Fitting an antibody Fv to a mosquito rhodanese domain

A protein surface that mixes charged side chains with small nonpolar patches poses a problem of balance. A binder gains by covering the nonpolar atoms, but it must compensate the polar groups that it strips of water. The target here, a rhodanese domain-containing protein from Culicidae, presented such a surface.

Target sequence: MSIATYEEVLDLPNHPEKLLIDVRGVDEVASTGAIPTAINIPLPTVERALQLPADEFKAKYGRDKPTPETEVIFSCKLGGRAQTATNTALGLGFTNAKNYKGSWTEWAAKQGK

Starting Fv: VH: QVQLQESGPGLVKPSETLSLTCTVSGFSISRYFLHWVRQAPGKGLEWLGVIYDDGDTYYNTPFTSRLTISVDTSKNQFSLKLSSVTAADTAVYYCARMYGFALDHWGQGTLVTVSS VL: EIVLTQSPDFQSVTPKEKVTITCRASQSVGSYLHWYQQKPDQSPKLLIKHRSTLASGIPSRFSGSGSGTDFTLTINSLEAEDAATYYCQQGYSSPRTFGQGTKLEIK

The predicted pose of the binder on its target:
């Protein structure tokens, strides 16, 4: 199944070829902070964002647009929104999309936050 | 059923503005990226521009000063205006919908001739 | 901007033959390469999206392959109704661009 583990997410700073997308609202991320390497694309905008040309994606989000083969990992607070985003990405042809199901709640707990 | 149909004058005089409307049915235009593409007689396809679901536009480089794409969600229509036309703008004009990176539905096209 | 160059420009073909059309991009487009079919006096029709995914209703004799800069459209057993002009199109970078087209005619 397309599930990413805490250990995979913890290792992301060593994997610049992977992309972590936090689909929480902007205010949620501002209040808690973000998982290292994550970019924030709120769930209502994910489908549009993934269909942008590469140069427009990079201008807006500061990272190279993922290719269909990129391991793209979605997170949110509890994993529900992240699963919706994962399904959206799979439907668009991102075949290596994954849900970090533990999401911010698991991350914060394991980081002592 | 998804349908797109172009409409507008078939003849436009040089230096005037070409104005076309695409009427759509079977989907809400506010949910999709909407494109204009043209084809000069006997030539290939030329991408003109897109209007995104949030109203932003991007125009192909040669057209940035002359092209306006707009949407009227209440009429389920989007439109193209191309100013200062010349004979080189004679073409069949297509509107098209994008989903999943590709133009999955096209209008039937409308020929616009630029002539005195 | 990304230039797409198709080969051949034109090909006269016989039914039941295997036909291959190529599209070369001036720089990598990853897998964001699409193919359209345009029959005489008709609008273009989406044939293959995203390198290799057949659009709805497209016969399985059509297939797509490639990545990066080199892409191929294959028709495994040509039928007379496949006489058309074929265009590749990249959606990777702005502006979106089309290849110049490949016309297939039946002998």
């Amino acid at each position: 199944m397309s599930i990413a583990t805490y250990e995979e997410v913890l290792d992301l700073p060593n994997h610049p070829e992977k992309l972590l997308i936090d689909v929480r609202g902007v205010d949620e991320v501002a209040s808690t902070g973000a998982i290292p390497t994550a970019i924030n694309i709120p769930l209502p905008t994910v489908e549009r964002a993934l269909q942008l040309p590469a140069d427009e994606f990079k201008a807006k989000y500061g990272r190279d647009k993922p290719t269909p083969e990129t391991e793209v990992i979605f997170s949110c607070k509890l994993g529900g929104r992240a699963q919706t985003a994962t399904n959206t990405a799979l439907g668009l042809g991102f075949t290596n999309a994954k849900n970090y199901k533990g999401s911010w709640t698991e991350w914060a707990a394991k980081q002592g936050k | 059923q998804v349908q797109l149909q172009e409409s507008g004058p078939g003849l436009v005089k040089p230096s005037e503005t070409l104005s076309l409307t695409c009427t759509v049915s079977g989907f809400s235009i506010s949910r999709y990226f909407l494109h204009w593409v043209r084809q000069a007689p006997g030539k290939g396809l030329e991408w003109l521009g897109v209007i995104y679901d949030d109203g932003d536009t991007y125009y192909n480089t040669p057209f940035t000063s002359r092209l306006t794409i707009s949407v009227d969600t209440s009429k389920n229509q989007f439109s193209l205006k191309l100013s200062s036309v010349t004979a080189a703008d004679t073409a069949v004009y297509y509107c098209a919908r994008m989903y999943g990176f590709a133009l999955d539905h096209w209008g039937q096209g409308t020929l616009v001739t630029v002539s005195s | 901007e990304i230039v797409l160059t198709q080969s051949p420009d034109f090909q006269s073909v016989t039914p039941k033959e295997k036909v291959t059309i190529t599209c070369r991009a001036s720089q990598s487009v990853g897998s964001y390469l699409h193919w359209y079919q345009q029959k005489p006096d008709q609008s273009p029709k989406l044939l293959i999206k995203h390198r290799s995914t057949l659009a709805s209703g497209i016969p399985s004799r059509f297939s797509g392959s490639g990545s990066g800069t080199d892409f191929t459209l294959t028709i495994n057993s040509l039928e007379a109704e496949d006489a058309a002009t074929y265009y590749c199109q990249q959606g990777y970078s702005s502006p979106r661009t089309f290849g110049q087209g490949t016309k297939l005619e039946i002998k």

Numbering runs sequentially along each chain and follows no antibody convention. Binder residues are marked heavy or light. The site comprised the target's largely helical stretch from E47 to E56, its loop from K65 to E69, and a patch around its helical G91 and L92. All structures and binding outcomes were computed, and none came from an assay.

1. The heavy F101->A mutant was set against the starting design, and its predicted binding was far inferior. In CDR-H3, the phenyl ring had rested against target L50, Q51, L92 and F94. Alanine left only a methyl group, and the complex could not be modelled reliably. Removing this nonpolar contact without compensation was the likely cause.

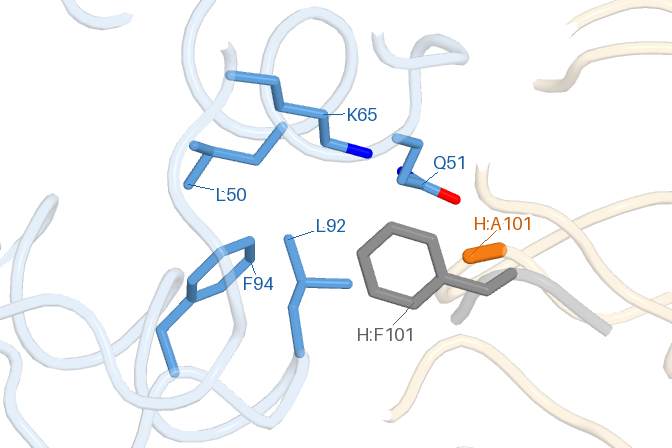
Heavy F101->A near target L50, Q51, K65, L92 and F94, with the old side chain gray, the new one orange and the target residues blue. These views use one predicted model apiece and draw its polar contacts as dashes; the text goes by what most predictions agree on, which may be fewer bonds.

2. What heavy Y99->I and light Y32->I produced was weaker predicted binding. Heavy Y99 in CDR-H3 had only grazed the target, whereas light Y32 in CDR-L1 had hydrogen-bonded to the backbone of target P66 and lain against T67 and P68. Isoleucine offers neither a ring nor a hydroxyl, but the mutant's placement was uncertain and either edit could have been responsible.

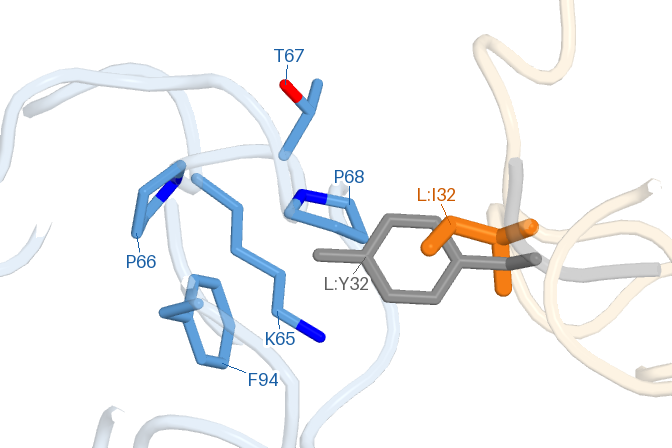
Light Y32->I beside target K65, P66, T67 and P68.

3. With heavy F101->A and light Y32->E in place, the target was predicted to be engaged about as well as by the starting design, which was retained. The alanine merely brushed target Q51, and light S94 lost a hydrogen bond to target D55. The glutamate, however, exchanged the tyrosine's loop contacts for a salt bridge with target K65. Comparison with mutant 1 suggested that this charge pair compensated for the missing phenyl ring.

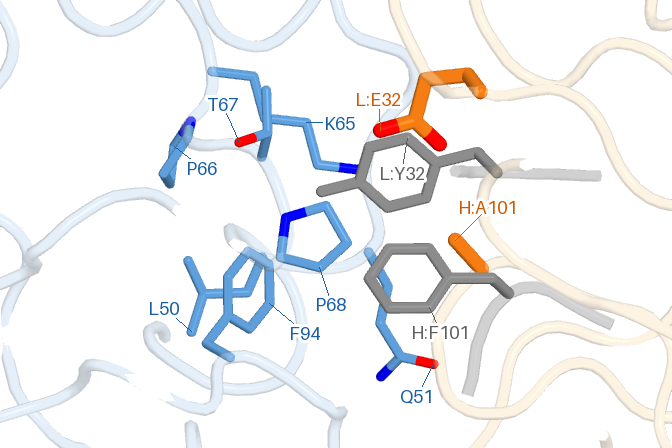
Heavy F101->A and light Y32->E with target L50, Q51, F94 and the K65 to P68 loop.

4. Heavy Y58->D, when compared with the best design so far, produced far looser predicted binding. This CDR-H2 tyrosine had leaned on target E56. No dependable model of the mutant complex emerged, but replacing a ring with a carboxylate beside a glutamate plausibly turned a contact into a repulsion.

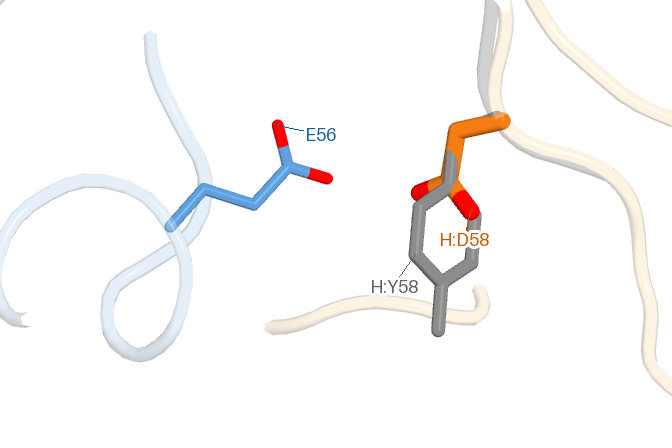
Heavy Y58->D, laid onto the earlier design's pose, beside target E56.

5. The mutant carrying light R51->Y and light S94->H was predicted to bind far less well than the best design so far. Light R51 in CDR-L2 had formed a salt bridge with target E69, and light S94 in CDR-L3 had hydrogen-bonded to target D55 and E56. The new arrangement was unresolved, leaving both the lost charge and the bulk of histidine as possible causes.

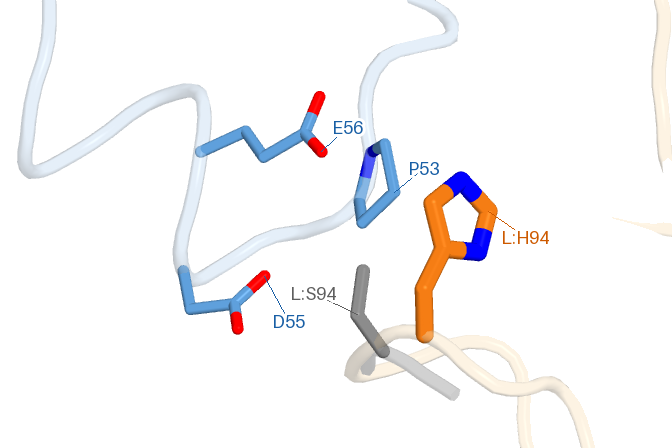
Light S94->H with target P53, D55 and E56.

6. What light H50->W and light R96->I produced was much weaker computed binding, with no well-defined complex. Light H50 in CDR-L2 had skirted target P68, while light R96 in CDR-L3 had lain against target P53. Tryptophan may have been too large, or branched isoleucine too short to replace arginine.

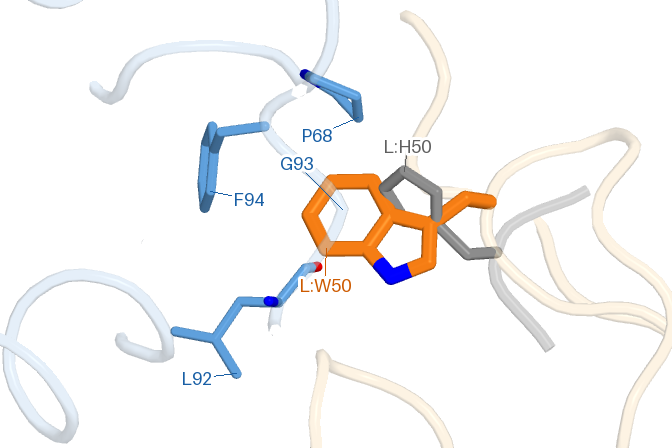
Light H50->W with target P68, L92, G93 and F94.

7. With light Y92->Q and light R96->Y in place, predicted engagement was far worse than for the best design so far. These CDR-L3 residues had covered target A54 and P53, respectively, and light Y92 had shared a main-chain hydrogen bond with that alanine. Glutamine could in principle keep this bond, so altered packing or loop shape seemed likelier, although no reliable structure confirmed it.

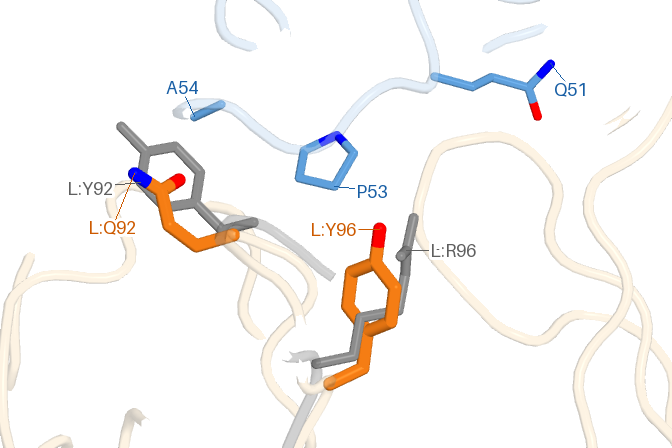
Light Y92->Q and light R96->Y near target Q51, P53 and A54.

8. Heavy R31->H with light Y92->W produced roughly equivalent predicted binding, and neither edit was kept. In CDR-H1, histidine made the same glancing contact with target E47 as arginine had. Tryptophan preserved both the packing and the backbone hydrogen bond with target A54, so one aromatic side chain apparently served in place of another.

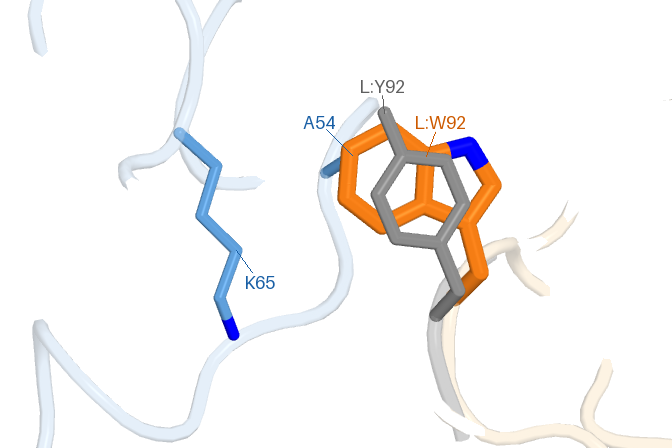
Light Y92->W beside target A54 and K65.

9. The mutant carrying light Y32->F and light G91->S was set against the best design so far, and its predicted binding was superior. Lacking the hydroxyl that had bonded to target P66, the ring left T67 and P68 for K65, whose methylene chain can suit an aromatic face. The CDR-L3 serine, like the glycine, scarcely reached target P53. Elsewhere, heavy D54 gained a salt bridge with target K60, and heavy F101 lost contact with target L50. The credit could not be divided, and both edits were carried forward.

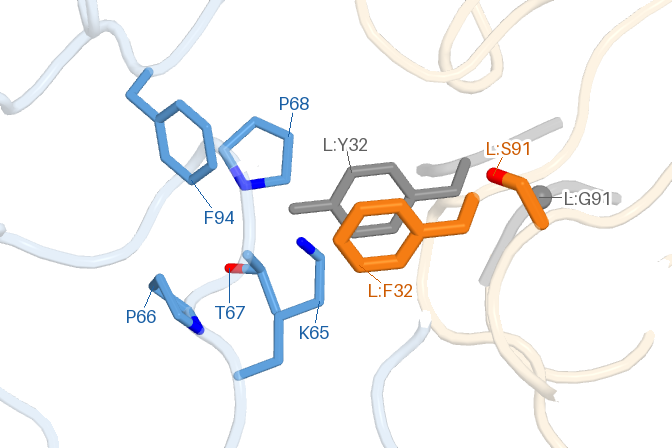
Light Y32->F and light G91->S with target K65, P66, T67, P68 and F94.

10. What heavy M98->K produced was essentially unaltered predicted binding. The CDR-H3 methionine had rested against target Q51, and lysine hydrogen-bonded to that residue's backbone instead. This gain was perhaps offset elsewhere, since heavy D54 lost its bridge to target K60, heavy Y99 its hydrogen bond to target E47, and light F32 its contact with target K65. Methionine was retained.

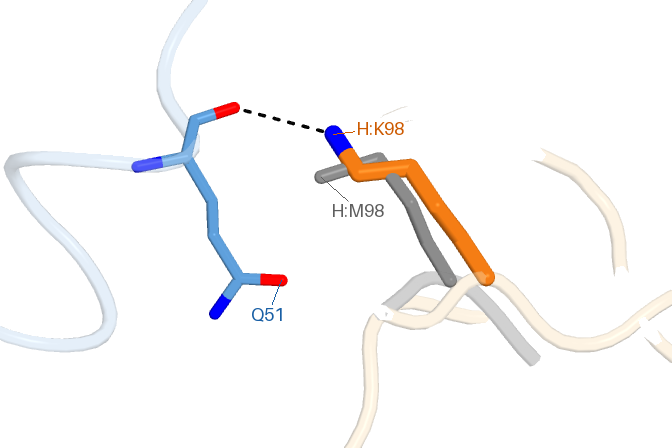
Heavy M98->K beside target Q51.

11. With heavy Y99->L and heavy F101->M in place, the target was predicted to be engaged far worse than by the best design so far. The tyrosine had hydrogen-bonded to target E47 and touched L92, and the phenylalanine had covered target Q51, L92 and F94. The mutant could not be placed with confidence. Hydrophobic character alone apparently did not replace this pair of rings.

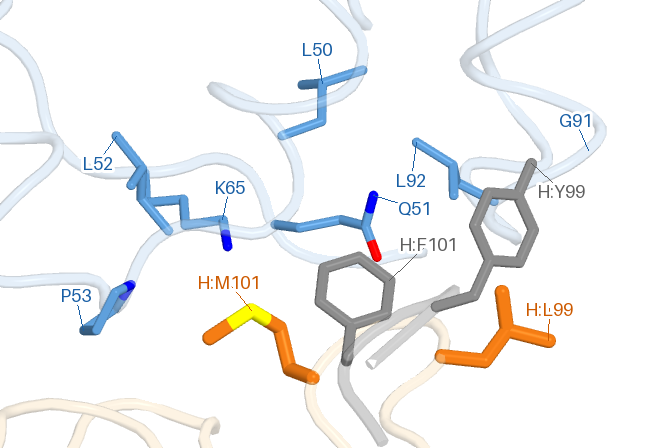
Heavy Y99->L and heavy F101->M near target L50, Q51, K65, G91 and L92.

12. Light F32->Y with light R96->M produced far looser predicted binding than the best design so far. The old residues had contacted target K65 and P53, respectively, and the new contacts could not be established. Because tyrosine had been tolerated in the starting design, suspicion fell on losing light R96, as also happened in mutants 6 and 7. That edit was never isolated, however.

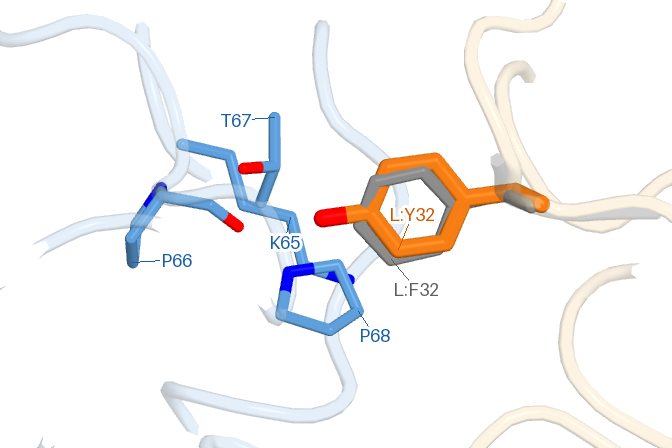
Light F32->Y beside target K65, P66, T67 and P68.

13. The heavy F101->D mutant proved superior in predicted binding and became the best design so far. Aspartate gave up the ring's contacts with target Q51, L92 and F94 for a salt bridge with K65. Heavy Y52 shifted from target E56 to R48 and the Q51 backbone, heavy Y99 reached target G91, and heavy F33 left target L52. Read alongside mutants 1 and 3, this suggested that the ring was dispensable when a carboxylate paired with the nearby lysine.

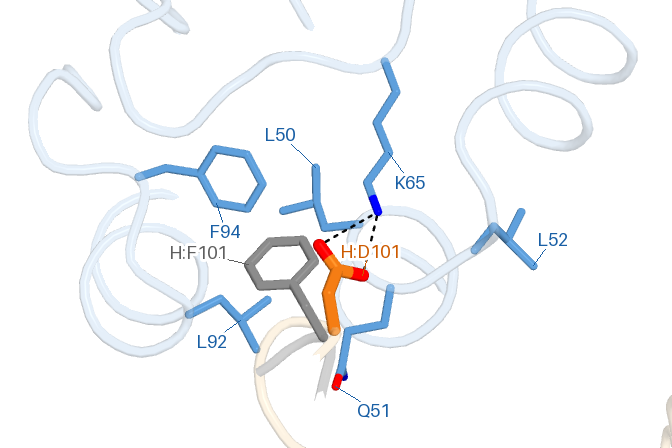
Heavy F101->D among target L50, Q51, L52, K65, L92 and F94.

14. What heavy F33->Q and light S31->I produced was tighter predicted binding, and both were kept. In CDR-H1, a ring lying against target R48 and Q51 became a glutamine that only brushed Q51. In CDR-L1, isoleucine settled against target T67, which serine had hardly reached. Heavy Y99 gained a hydrogen bond to the target G91 backbone, and light Y92 gained contact with target D55. These additions apparently outweighed the loss of the links from heavy Y52 to target Q51 and L52, and of the salt bridge from heavy D53 to target R48.

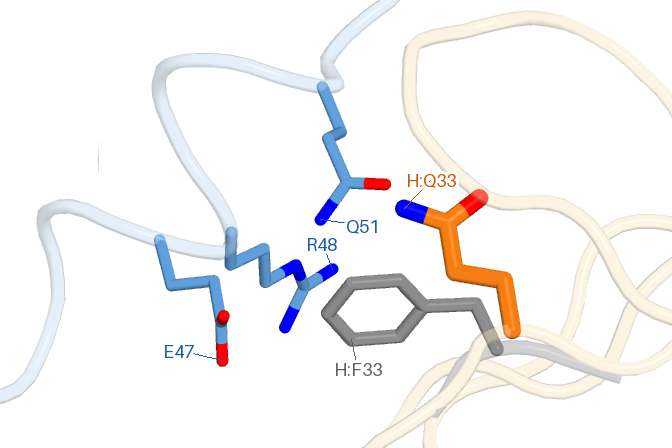
Heavy F33->Q near target E47, R48 and Q51.

15. With heavy Y99->D and light S93->E in place, modelled engagement was far worse than for the best design so far. The tyrosine had covered target G91 and L92 and bonded to the G91 backbone, while the CDR-L3 serine had sat at the fringe of target P53 and D55. The resulting geometry was uncertain. Loss of the ring was one plausible cause, and repulsion from target E47 or D55 was another.

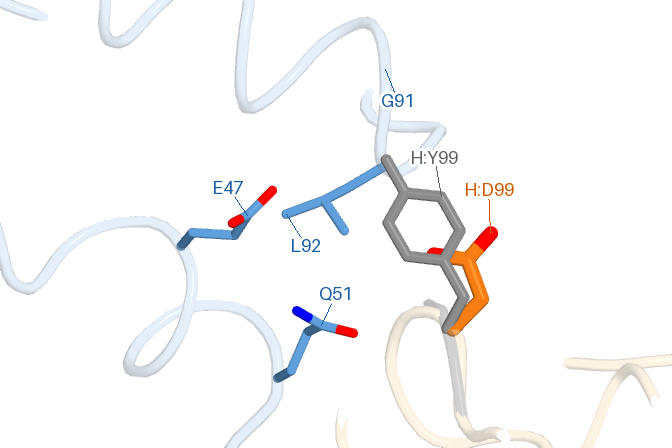
Heavy Y99->D, laid onto the earlier design's pose, with target E47, Q51, G91 and L92.

16. Heavy D54->T with light S94->V produced much looser predicted binding and no trustworthy model of the complex. In CDR-H2, neutral threonine could not reproduce the aspartate's salt bridge with target R48. Light S94 had by then made only slight contact with target P53 and D55, but valine may also have fitted poorly in that polar setting.

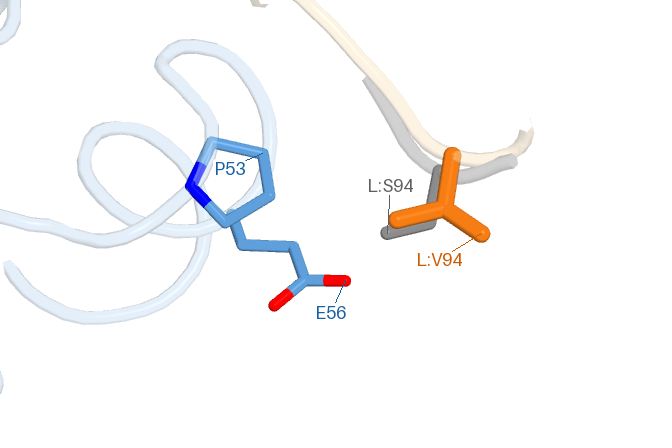
Light S94->V near target P53 and E56.

17. The mutant carrying heavy G100->Y and light S94->L was set against the best design so far, and its predicted binding was far inferior. The CDR-H3 glycine had approached closely enough for its backbone to hydrogen-bond to target Q51, whereas the serine had only skimmed target P53 and D55. Both edits added bulk, so crowding was a reasonable inference, though the mutant's position remained undetermined.

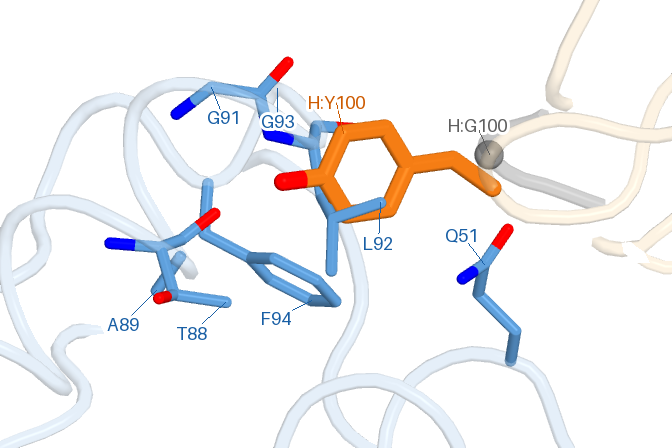
Heavy G100->Y, laid onto the earlier design's pose, near target Q51, T88, A89, G91, L92 and F94.

18. What heavy D56->N and heavy M98->L produced was tighter predicted binding, and both were kept. In CDR-H2, asparagine surrendered the aspartate's salt bridge with target R48 and found no lasting partner. Leucine maintained methionine's contact with target Q51. Heavy D53 regained its bridge to target R48 and heavy Q33 bonded to the target Q51 backbone, while heavy Y52 and light R96 lost contact with target R48 and P53, respectively. The benefit may have come from this rearrangement of neighbours, and it could not be assigned to either edit alone.

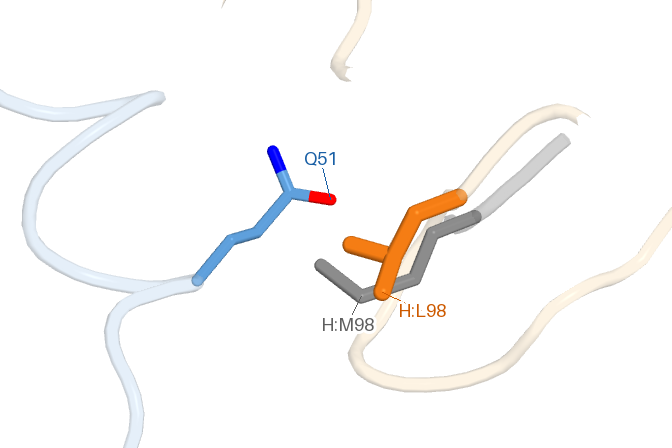
Heavy M98->L beside target Q51.

Mutant 18 was the best design overall, with a confidently modelled interface and far better predicted binding than the start. It carried heavy F33->Q, D56->N, M98->L and F101->D, together with light S31->I, Y32->F and G91->S.

Final Fv: VH: QVQLQESGPGLVKPSETLSLTCTVSGFSISRYQLHWVRQAPGKGLEWLGVIYDDGNTYYNTPFTSRLTISVDTSKNQFSLKLSSVTAADTAVYYCARLYGDALDHWGQGTLVTVSS VL: EIVLTQSPDFQSVTPKEKVTITCRASQSVGIFLHWYQQKPDQSPKLLIKHRSTLASGIPSRFSGSGSGTDFTLTINSLEAEDAATYYCQQSYSSPRTFGQGTKLEIK

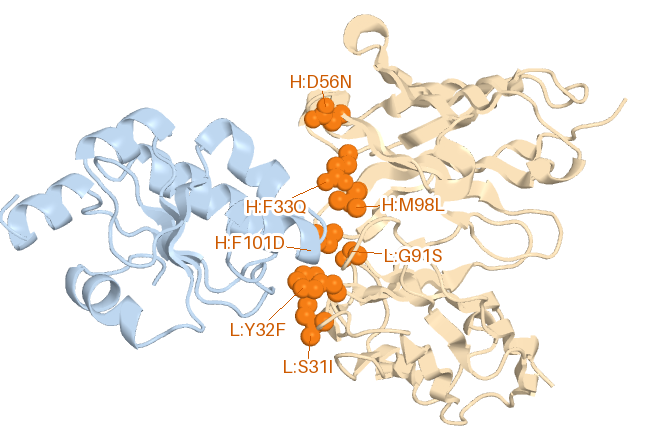
The final complex, with the target pale blue, the binder pale orange and the side chains that differ from the start as orange spheres.

The predictions favored complementary charges: carboxylates at heavy 53 and 54 for target R48, another at heavy 101 for target K65, and arginine at heavy 31 for target E47, although histidine had earlier been tolerated there. Around target Q51 they favored glutamine at heavy 33, leucine at heavy 98 and glycine at heavy 100, with tyrosine at heavy 99 covering target G91 and L92. Light I31, F32 and H50 supplied nonpolar or ring surfaces for target T67, K65 and P68, respectively. Light 91 to 93, an aromatic residue between serines, hydrogen-bonded to target A54 and D55, largely through the backbone.

The predictions disfavored an acid at heavy 58, and removal of the heavy 101 ring without a charged partner for target K65. On the less certain evidence of paired edits, they also favored keeping heavy Y99 and light R96, and avoiding added bulk at heavy 100 and light 94.